Interviewer: This site mixes acidic side chains, which are costly to pull out of water, with exposed aromatic and aliphatic patches. How does a 63-residue minibinder cover both? The target is a bacterial transcriptional regulator of the XRE family.

The target sequence is MTIRPIRADADHAAALSRIEELWGAEPGTEAGDELDILVDLVEHYEERQFPFPELAPIDLLKAHMEATGRTQADLAALLGSRPRASEVLNRKRALTVDMIHKLSSEWHIPAECLVRPYHLEAA

The starting binder is MSEVDRIIVALSKNYGSYAKTLVERLSLDEAREFVEMFKDSDDPHIQRMVNLAMIQIRKLMRQ

Folding the sequences together gives this model.
């Protein structure tokens, strides 16, 4: 097994071709170990070449609500406060640790996605 | 709406970081479905999600 770094598009294409050849390999076999290394190398290269825009916490909360069919009323019920829900969504009030806990435990949003810094709208 | 559908909706709205978190939570069956549906896509962000789904499959196989 020879593992090479992925530095350019040709290396990336070769790694993808090899992953296709090895796909289905059992974990813990030599082929499975090579496959696991290759998928990690590919992800590392792709994260550098095709990064996702970092999503501010309120934009991510809105994305989650749109994807799951949850409304502002549902957020108000979760947070126990219609004014707080409105102010959070409009960036007039920061997410607190208690709010992040509720979103993580009840709506299953990873807390690490919600604890990132963001700017509030001027009052 | 399925988890695969949620991932595609998130990508269509340029919520790639959120779509990544959804891929990392897929079940084995869902991750295999995602790979089969999108393995031939020319969109680099979709292809990146396919690779993340492959990583999720490998992680779940080791459990």
């Amino acid at each position: 097994m020879t593992i090479r770094p992925i530095r350019a598009d040709a290396d990336h294409a070769a790694a993808l071709s090899r992953i296709e050849e090895l796909w289905g390999a059992e974990p813990g076999t030599e082929a499975g170990d090579e496959l696991d290394i290759l998928v990690d190398l590919v992800e590392h290269y792709e994260e550098r070449q095709f990064p996702f825009p970092e999503l501010a916490p309120i934009d991510l909360l809105k994305a989650h609500m749109e994807a799951t069919g949850r409304t502002q009323a549902d957020l108000a019920a979760l947070l126990g406060s219609r004014p707080r829900a409105s102010e959070v969504l409009n960036r007039k009030r920061a997410l607190t640790v208690d709010m992040i806990h509720k979103l993580s435990s009840e709506w299953h949003i990873p807390a690490e996605c919600l604890v990132r810094p963001y700017h509030l709208e001027a009052a | 709406m399925s988890e695969v559908d949620r991932i595609i909706v998130a990508l269509s709205k340029n919520y790639g970081s959120y779509a990544k978190t959804l891929v990392e939570r897929l079940s084995l069956d869902e991750a295999r479905e995602f790979v089969e549906m999108f393995k031939d896509s020319d969109d680099p962000h979709i292809q990146r999600m396919v690779n993340l789904a492959m990583i999720q499959i490998r992680k779940l196989m080791r459990q």

Designer: Every structure and outcome here is computed, with no experiment to confirm it. Each mutant carries substitutions in the binder and is compared with the parent sequence, meaning the best design so far.

Interviewer: Binder Ser17, in helix 2, hydrogen-bonds to the backbone of target Pro53, and His45, in helix 4, rests on target Phe52. How does binding shift, if at all, with S17M and H45G?

Designer: Predicted binding hardly shifts, so the parent stays. Met17 lies against target Phe52, while Gly45 has no steady partner. Either the old contacts matter little or the new packing offsets their loss.

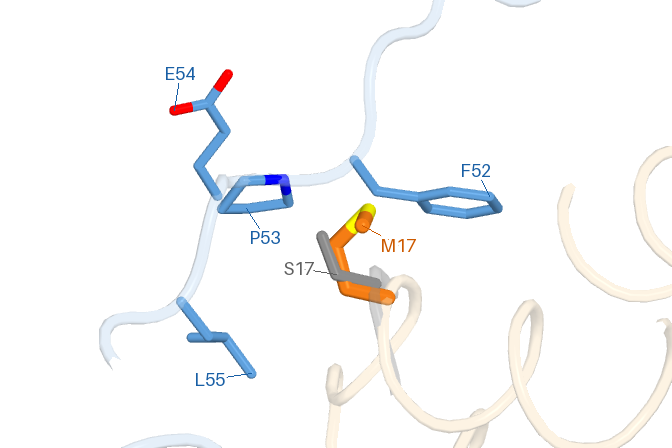
S17M is shown with the old side chain gray, the new one orange, and target residues including Phe52 and Pro53 blue. Only one of the repeated predictions is pictured each time, with dashes for its possible hydrogen bonds; the text goes by what most predictions agree on, which may be fewer bonds.

Interviewer: Arg48, in binder helix 4, forms a salt bridge with target Glu43, lies against Glu46, Glu47 and Phe52, and hydrogen-bonds to the Phe50 backbone. Does R48K raise, lower or preserve binding?

Designer: It lowers predicted binding sharply, and no reliable bound arrangement emerges. Lysine keeps the charge, so this parent may depend on the broader hydrogen bonding of arginine's flat guanidinium group.

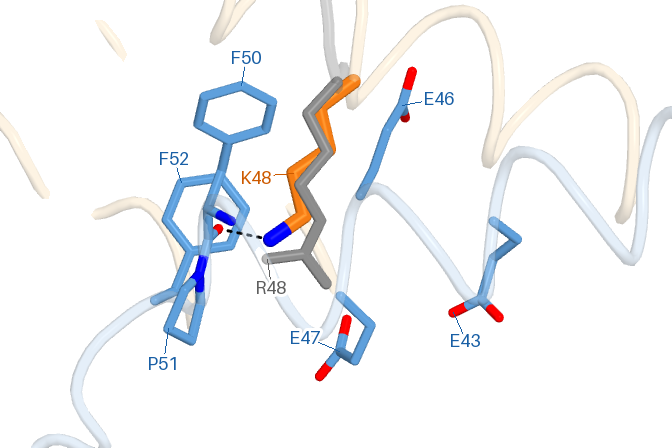
R48K is shown beside target Glu43, Glu46, Phe50 and Phe52.

Interviewer: Arg6, in binder helix 1, touches target Thr68. Would R6W make a stronger or weaker binder?

Designer: Neither, as the prediction is comparable, and it isn't kept. Trp6 also touches target Thr68, so its large ring seems to add nothing useful.

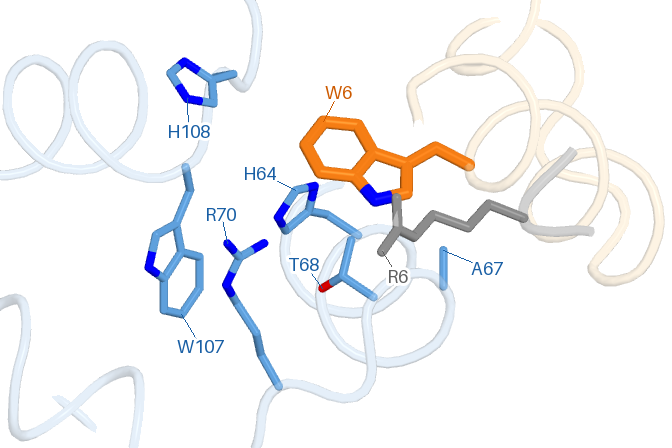
R6W is shown near target His64, Ala67 and Thr68.

Interviewer: Met54, in binder helix 4, leans on target Trp23. Which way does M54F move binding?

Designer: Downward, in the prediction. Phe54 reaches target Trp23, Leu35 and Val39, and binder Val35 also meets that tryptophan, but binder Ile57 and Arg58 lose it. The rigid ring may disrupt packing that flexible methionine allows.

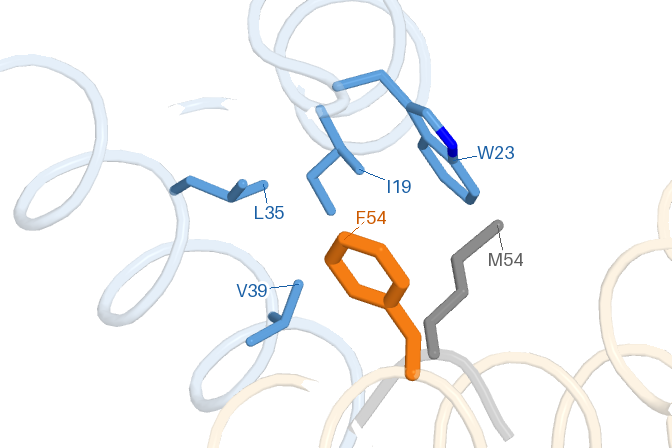
M54F is shown with target Trp23, Leu35 and Val39.

Interviewer: Consider R48P, replacing the arginine that lies among the target's glutamates and Phe52. What happens to binding?

Designer: Computed binding falls steeply, and the binder has no dependable placement. Proline removes the arginine's contacts and lacks a backbone amide hydrogen, so it may also disturb helix 4.

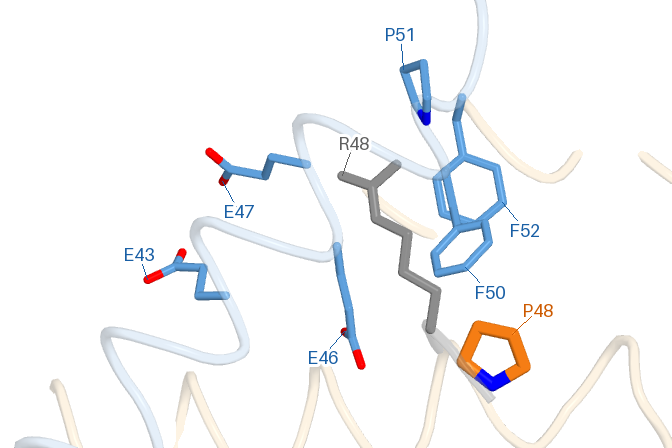
R48P is shown beside target Glu43, Glu46 and Phe52.

Interviewer: R48G removes that same side chain, and N51L replaces a helix 4 asparagine that hydrogen-bonds to target Glu46. Stronger or weaker together?

Designer: Far weaker, as modelled, with a complex too uncertain to read. Losing polar partners for the acidic patch is a plausible cause, though the two effects can't be separated.

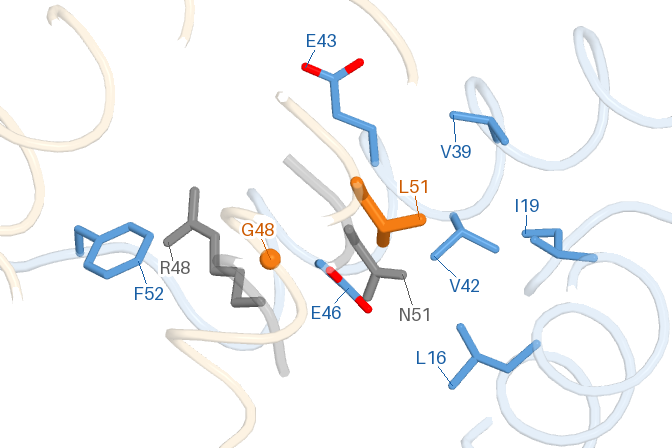
R48G and N51L are shown with target Val39, Glu43, Glu46 and Phe52.

Interviewer: Does binding shift with R48F, which puts a ring where the arginine meets target Glu43 and Phe52?

Designer: The prediction shifts far downward, again without a trustworthy complex. Flatness and bulk apparently can't replace arginine's polar contacts in this parent.

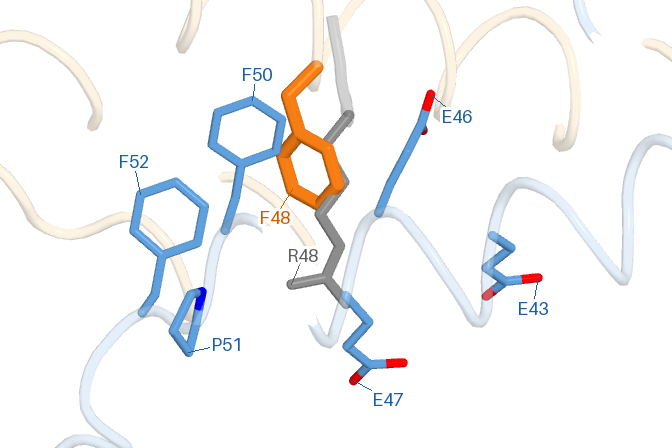
R48F is shown near target Glu43, Phe50 and Phe52.

Interviewer: Consider R6K with P44R. Binder Arg6 touches target Thr68, while Pro44, in helix 4, has no steady partner. Is binding raised, lowered or preserved?

Designer: Lowered, by prediction. Lys6 lets go of the target and Arg44 meets target Phe50. Binder Lys20 and Arg48 gain salt bridges to target Glu47, but Lys20 leaves target Phe52 and binder Arg58 leaves target Trp23. The lost packing may outweigh the new charge pairs, with neither substitution singled out.

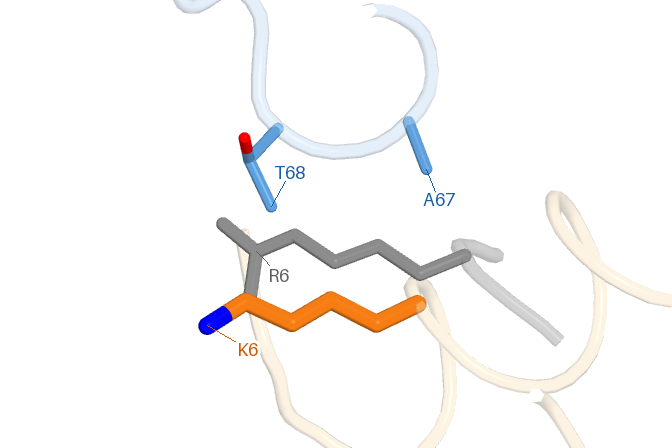
R6K is shown beside target Ala67 and Thr68.

Interviewer: Binder His45 and Arg48 share target Phe52, and the arginine also bridges to target Glu43. Would H45I with R48Y be stronger or weaker?

Designer: Much weaker, in the prediction. Ile45 touches target Phe50, and Tyr48 lies along target Glu46, Glu47, Phe50 and Phe52 without the salt bridge or backbone hydrogen bond. Those losses may contribute, as may lost packing elsewhere on target Trp23, Phe52 and Leu55.

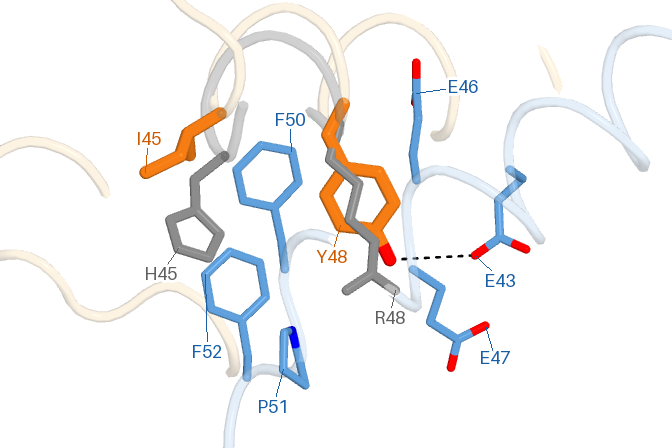
R48Y and H45I are shown with target Glu46, Glu47, Phe50 and Phe52.

Interviewer: Lys13, in binder helix 1, lies against target Glu66 and pairs with its charge. How does binding shift with K13R?

Designer: It isn't predicted to shift, so lysine stays. Arg13 keeps the salt bridge, suggesting that either cation serves.

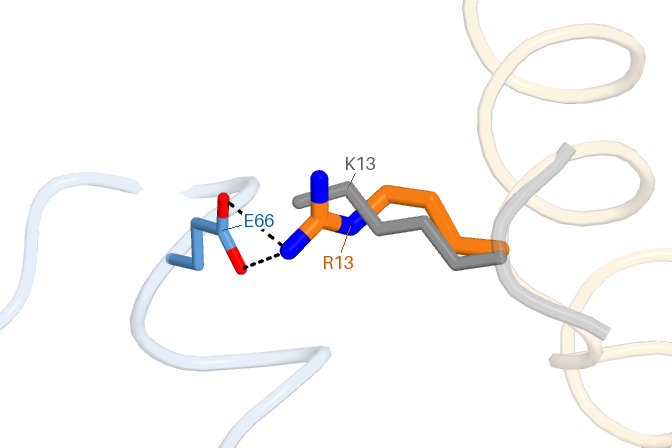
K13R is shown with target Glu66.

Interviewer: Consider R48K, at the arginine bridging to target Glu43, now with R62N. Arg62, in binder helix 4, forms a salt bridge with target Asp36. What does the pair do to binding?

Designer: It lowers modelled binding. Lys48 hydrogen-bonds to the backbones of target Glu46 and Phe50, and Asn62 to target Asp36, but both positions lose their salt bridges, a likely cost. The contacts don't establish why the drop is milder than with R48K alone.

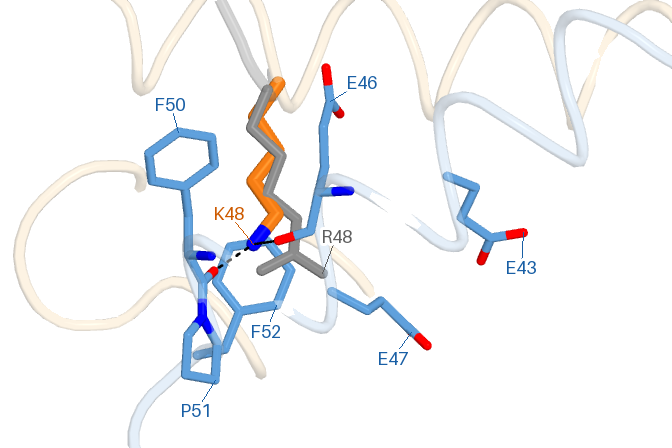
R48K is shown near target Glu46, Phe50 and Phe52.

Interviewer: In binder helix 2, Thr21 sits on target Pro110 and Cys113, while Arg25 grazes target His108 and Pro110. Would T21V with R25H be stronger or weaker?

Designer: Stronger, as predicted, and this becomes the parent sequence. Val21 keeps the same partners and His25 settles against target Pro110. Exchanging a hydroxyl for a methyl plausibly suits this nonpolar patch, as may the histidine ring, but neither substitution can take sole credit.

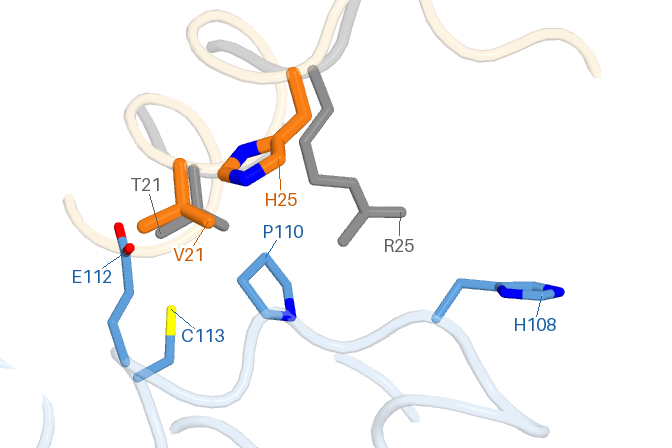
T21V and R25H are shown with target His108, Pro110, Glu112 and Cys113.

Interviewer: Glu24, in binder helix 2, has no steady partner. Arg58, in helix 4, touches target Trp23 and Leu35, bridges to Asp36 and hydrogen-bonds to the Ala25 backbone. How does binding move with E24K and R58P?

Designer: Downward, in the calculation, and the binder changes position. Lys24 only brushes target Glu43, while Pro58 touches target Leu35 and Val39 without the arginine's polar bonds. That loss and a strained helix are plausible causes, though Lys24 may contribute.

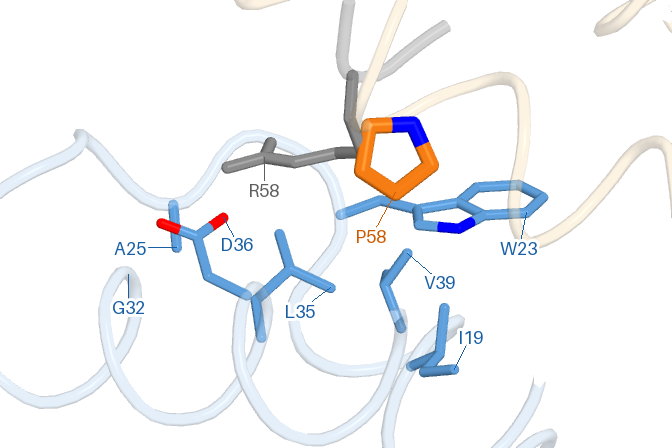
R58P is shown with target Trp23, Leu35, Asp36 and Val39.

Interviewer: Met61, in binder helix 4, rests on target Pro27. Does M61F raise, lower or preserve binding?

Designer: It lowers expected binding. Phe61 still rests on target Pro27, so the contacts don't explain the loss.

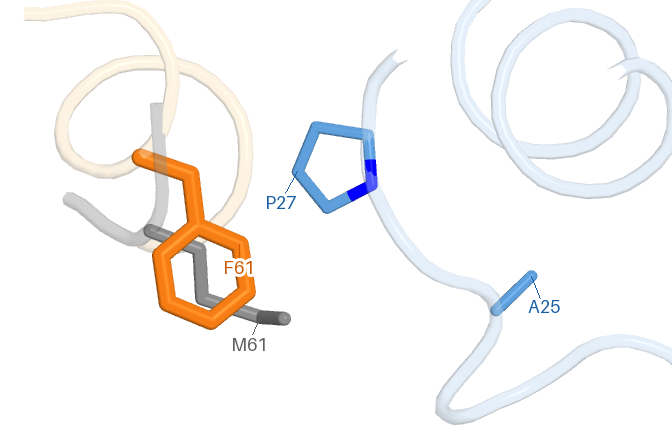
M61F is shown beside target Ala25 and Pro27.

Interviewer: Ile7, in binder helix 1, makes no lasting target contact. Would I7Q be stronger or weaker?

Designer: Stronger, by prediction, and it joins the parent sequence. Gln7 takes over target Thr68 from binder Arg6. Binder Leu11 gains target Ala63 and Ala67, and binder Tyr18 gains target Ile109, although Lys13 loses target Glu66. Helix 1 may be seating more snugly.

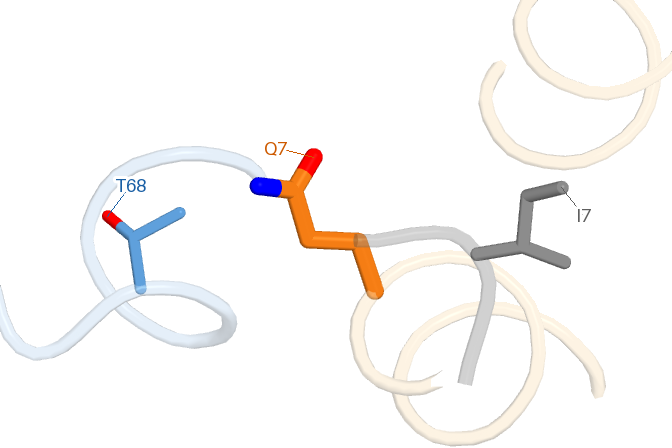
I7Q is shown near target Thr68, with the old binder laid onto the new pose.

Interviewer: In the binder's loops, Tyr15 touches target Leu55 and Ala63, and Asp42 has no steady partner. Does binding shift with Y15H and D42E?

Designer: Not appreciably in the model, so neither is kept. His15 holds the same contacts and Glu42 stays unengaged, suggesting that a smaller ring suffices at 15.

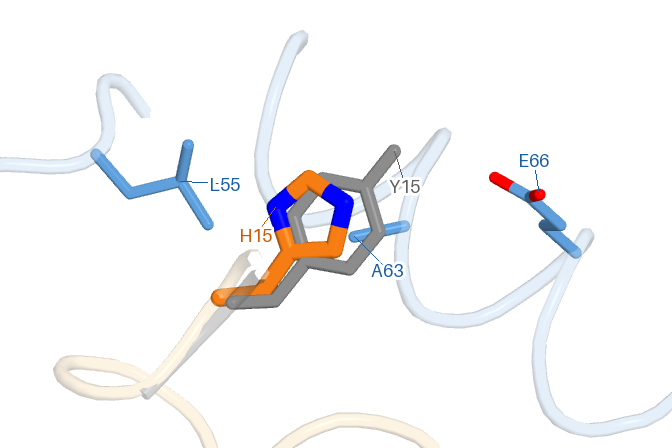
Y15H is shown with target Leu55, Ala63 and Glu66.

Interviewer: Binder Arg48 now touches target Phe52 and Glu46, engaging both the charge and the backbone of the latter. Does R48V raise, lower or preserve binding?

Designer: It preserves predicted binding, and the parent stays. Val48 keeps only target Phe52, and binder Asn51 loses target Glu46. However, binder Lys59 and Arg62 gain salt bridges to target Glu43 and Asp40, respectively, which may compensate. Valine isn't tried in the starting binder, so the tolerance could reflect the residue or the newer parent.

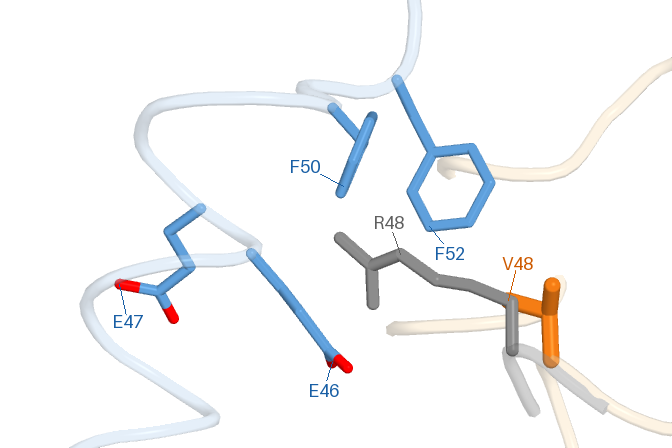
R48V is shown beside target Glu46 and Phe52.

Interviewer: Binder Met54 still leans on target Trp23. Would M54F be stronger or weaker in this parent?

Designer: Weaker again, as computed. Phe54 adds target Leu35 and Val39, but binder Arg58 loses target Trp23 and binder Asn51 loses target Glu46. In both backgrounds, the ring seems to gain contacts at its neighbours' expense.

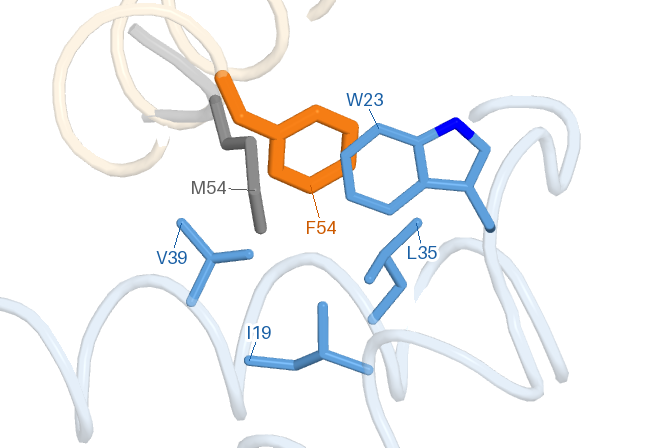
M54F is shown among target Ile19, Trp23, Leu35 and Val39.

Interviewer: Ala31, in binder helix 3, has no stable contact with the target. How does binding shift, if at all, with A31L?

Designer: Predicted binding shifts upward, and the substitution is kept. Leu31 has no steady target partner either, yet binder Lys59 and Arg62 gain bridges to target Glu43 and Asp40, while binder Lys20 loses its bridge to target Glu47. Leucine may adjust the binder's internal packing, but the contacts don't establish that.

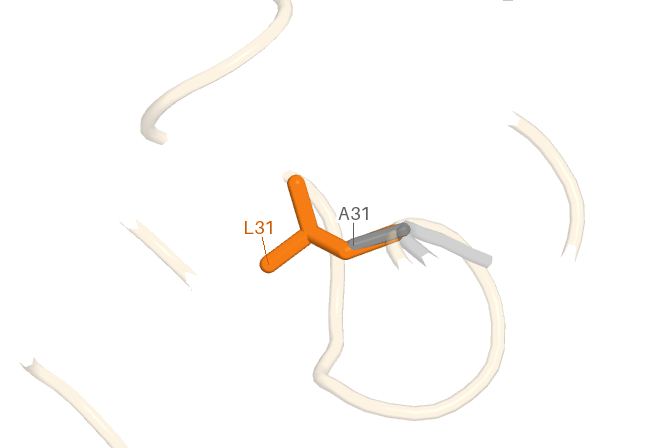
A31L is shown with no target residue close enough to be drawn.

Interviewer: Which design comes out best overall?

Designer: The one carrying I7Q, T21V, R25H and A31L. It is predicted to bind far better than the start, with a confidently modelled interface.

Its sequence is MSEVDRQIVALSKNYGSYAKVLVEHLSLDELREFVEMFKDSDDPHIQRMVNLAMIQIRKLMRQ

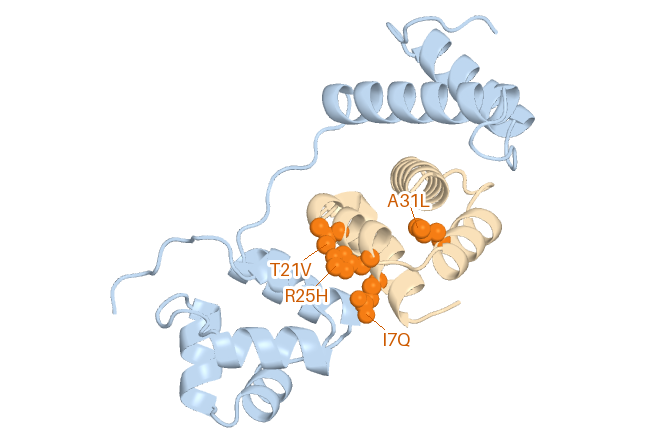
The whole final complex is shown with the target pale blue, the binder pale orange, and side chains that differ from the start as orange spheres.

Interviewer: What does this target want from a binder?

Designer: The predictions favor a helix 4 that lines the acidic face with cations. Binder Arg48, Arg58, Lys59 and Arg62 pair with target Glu46, Asp36, Glu43 and Asp40, respectively, and binder Asn51 hydrogen-bonds to target Glu46. Nonpolar side chains lie between them, with Met54 and Ile57 on target Trp23, Ile55 on target Val39, Met61 on target Pro27, and Met49 and Leu52 on target Phe52.

Elsewhere they favor close packing. The binder's Val21 and His25 together cover target Pro110, Tyr18 gives target His64 both a ring and a hydrogen bond, and Gln7 meets target Thr68. Leucine is preferred to alanine at binder position 31, away from the interface.

They disfavor phenylalanine at binder positions 54 and 61, and proline in helix 4 at 48 or, in the pairing tried, at 58. Arginine is the safest choice at 48, since the only replacement tolerated is valine in a later parent. Added contacts alone don't ensure better predicted binding, so each substitution needs judging by what its neighbours gain or lose as well.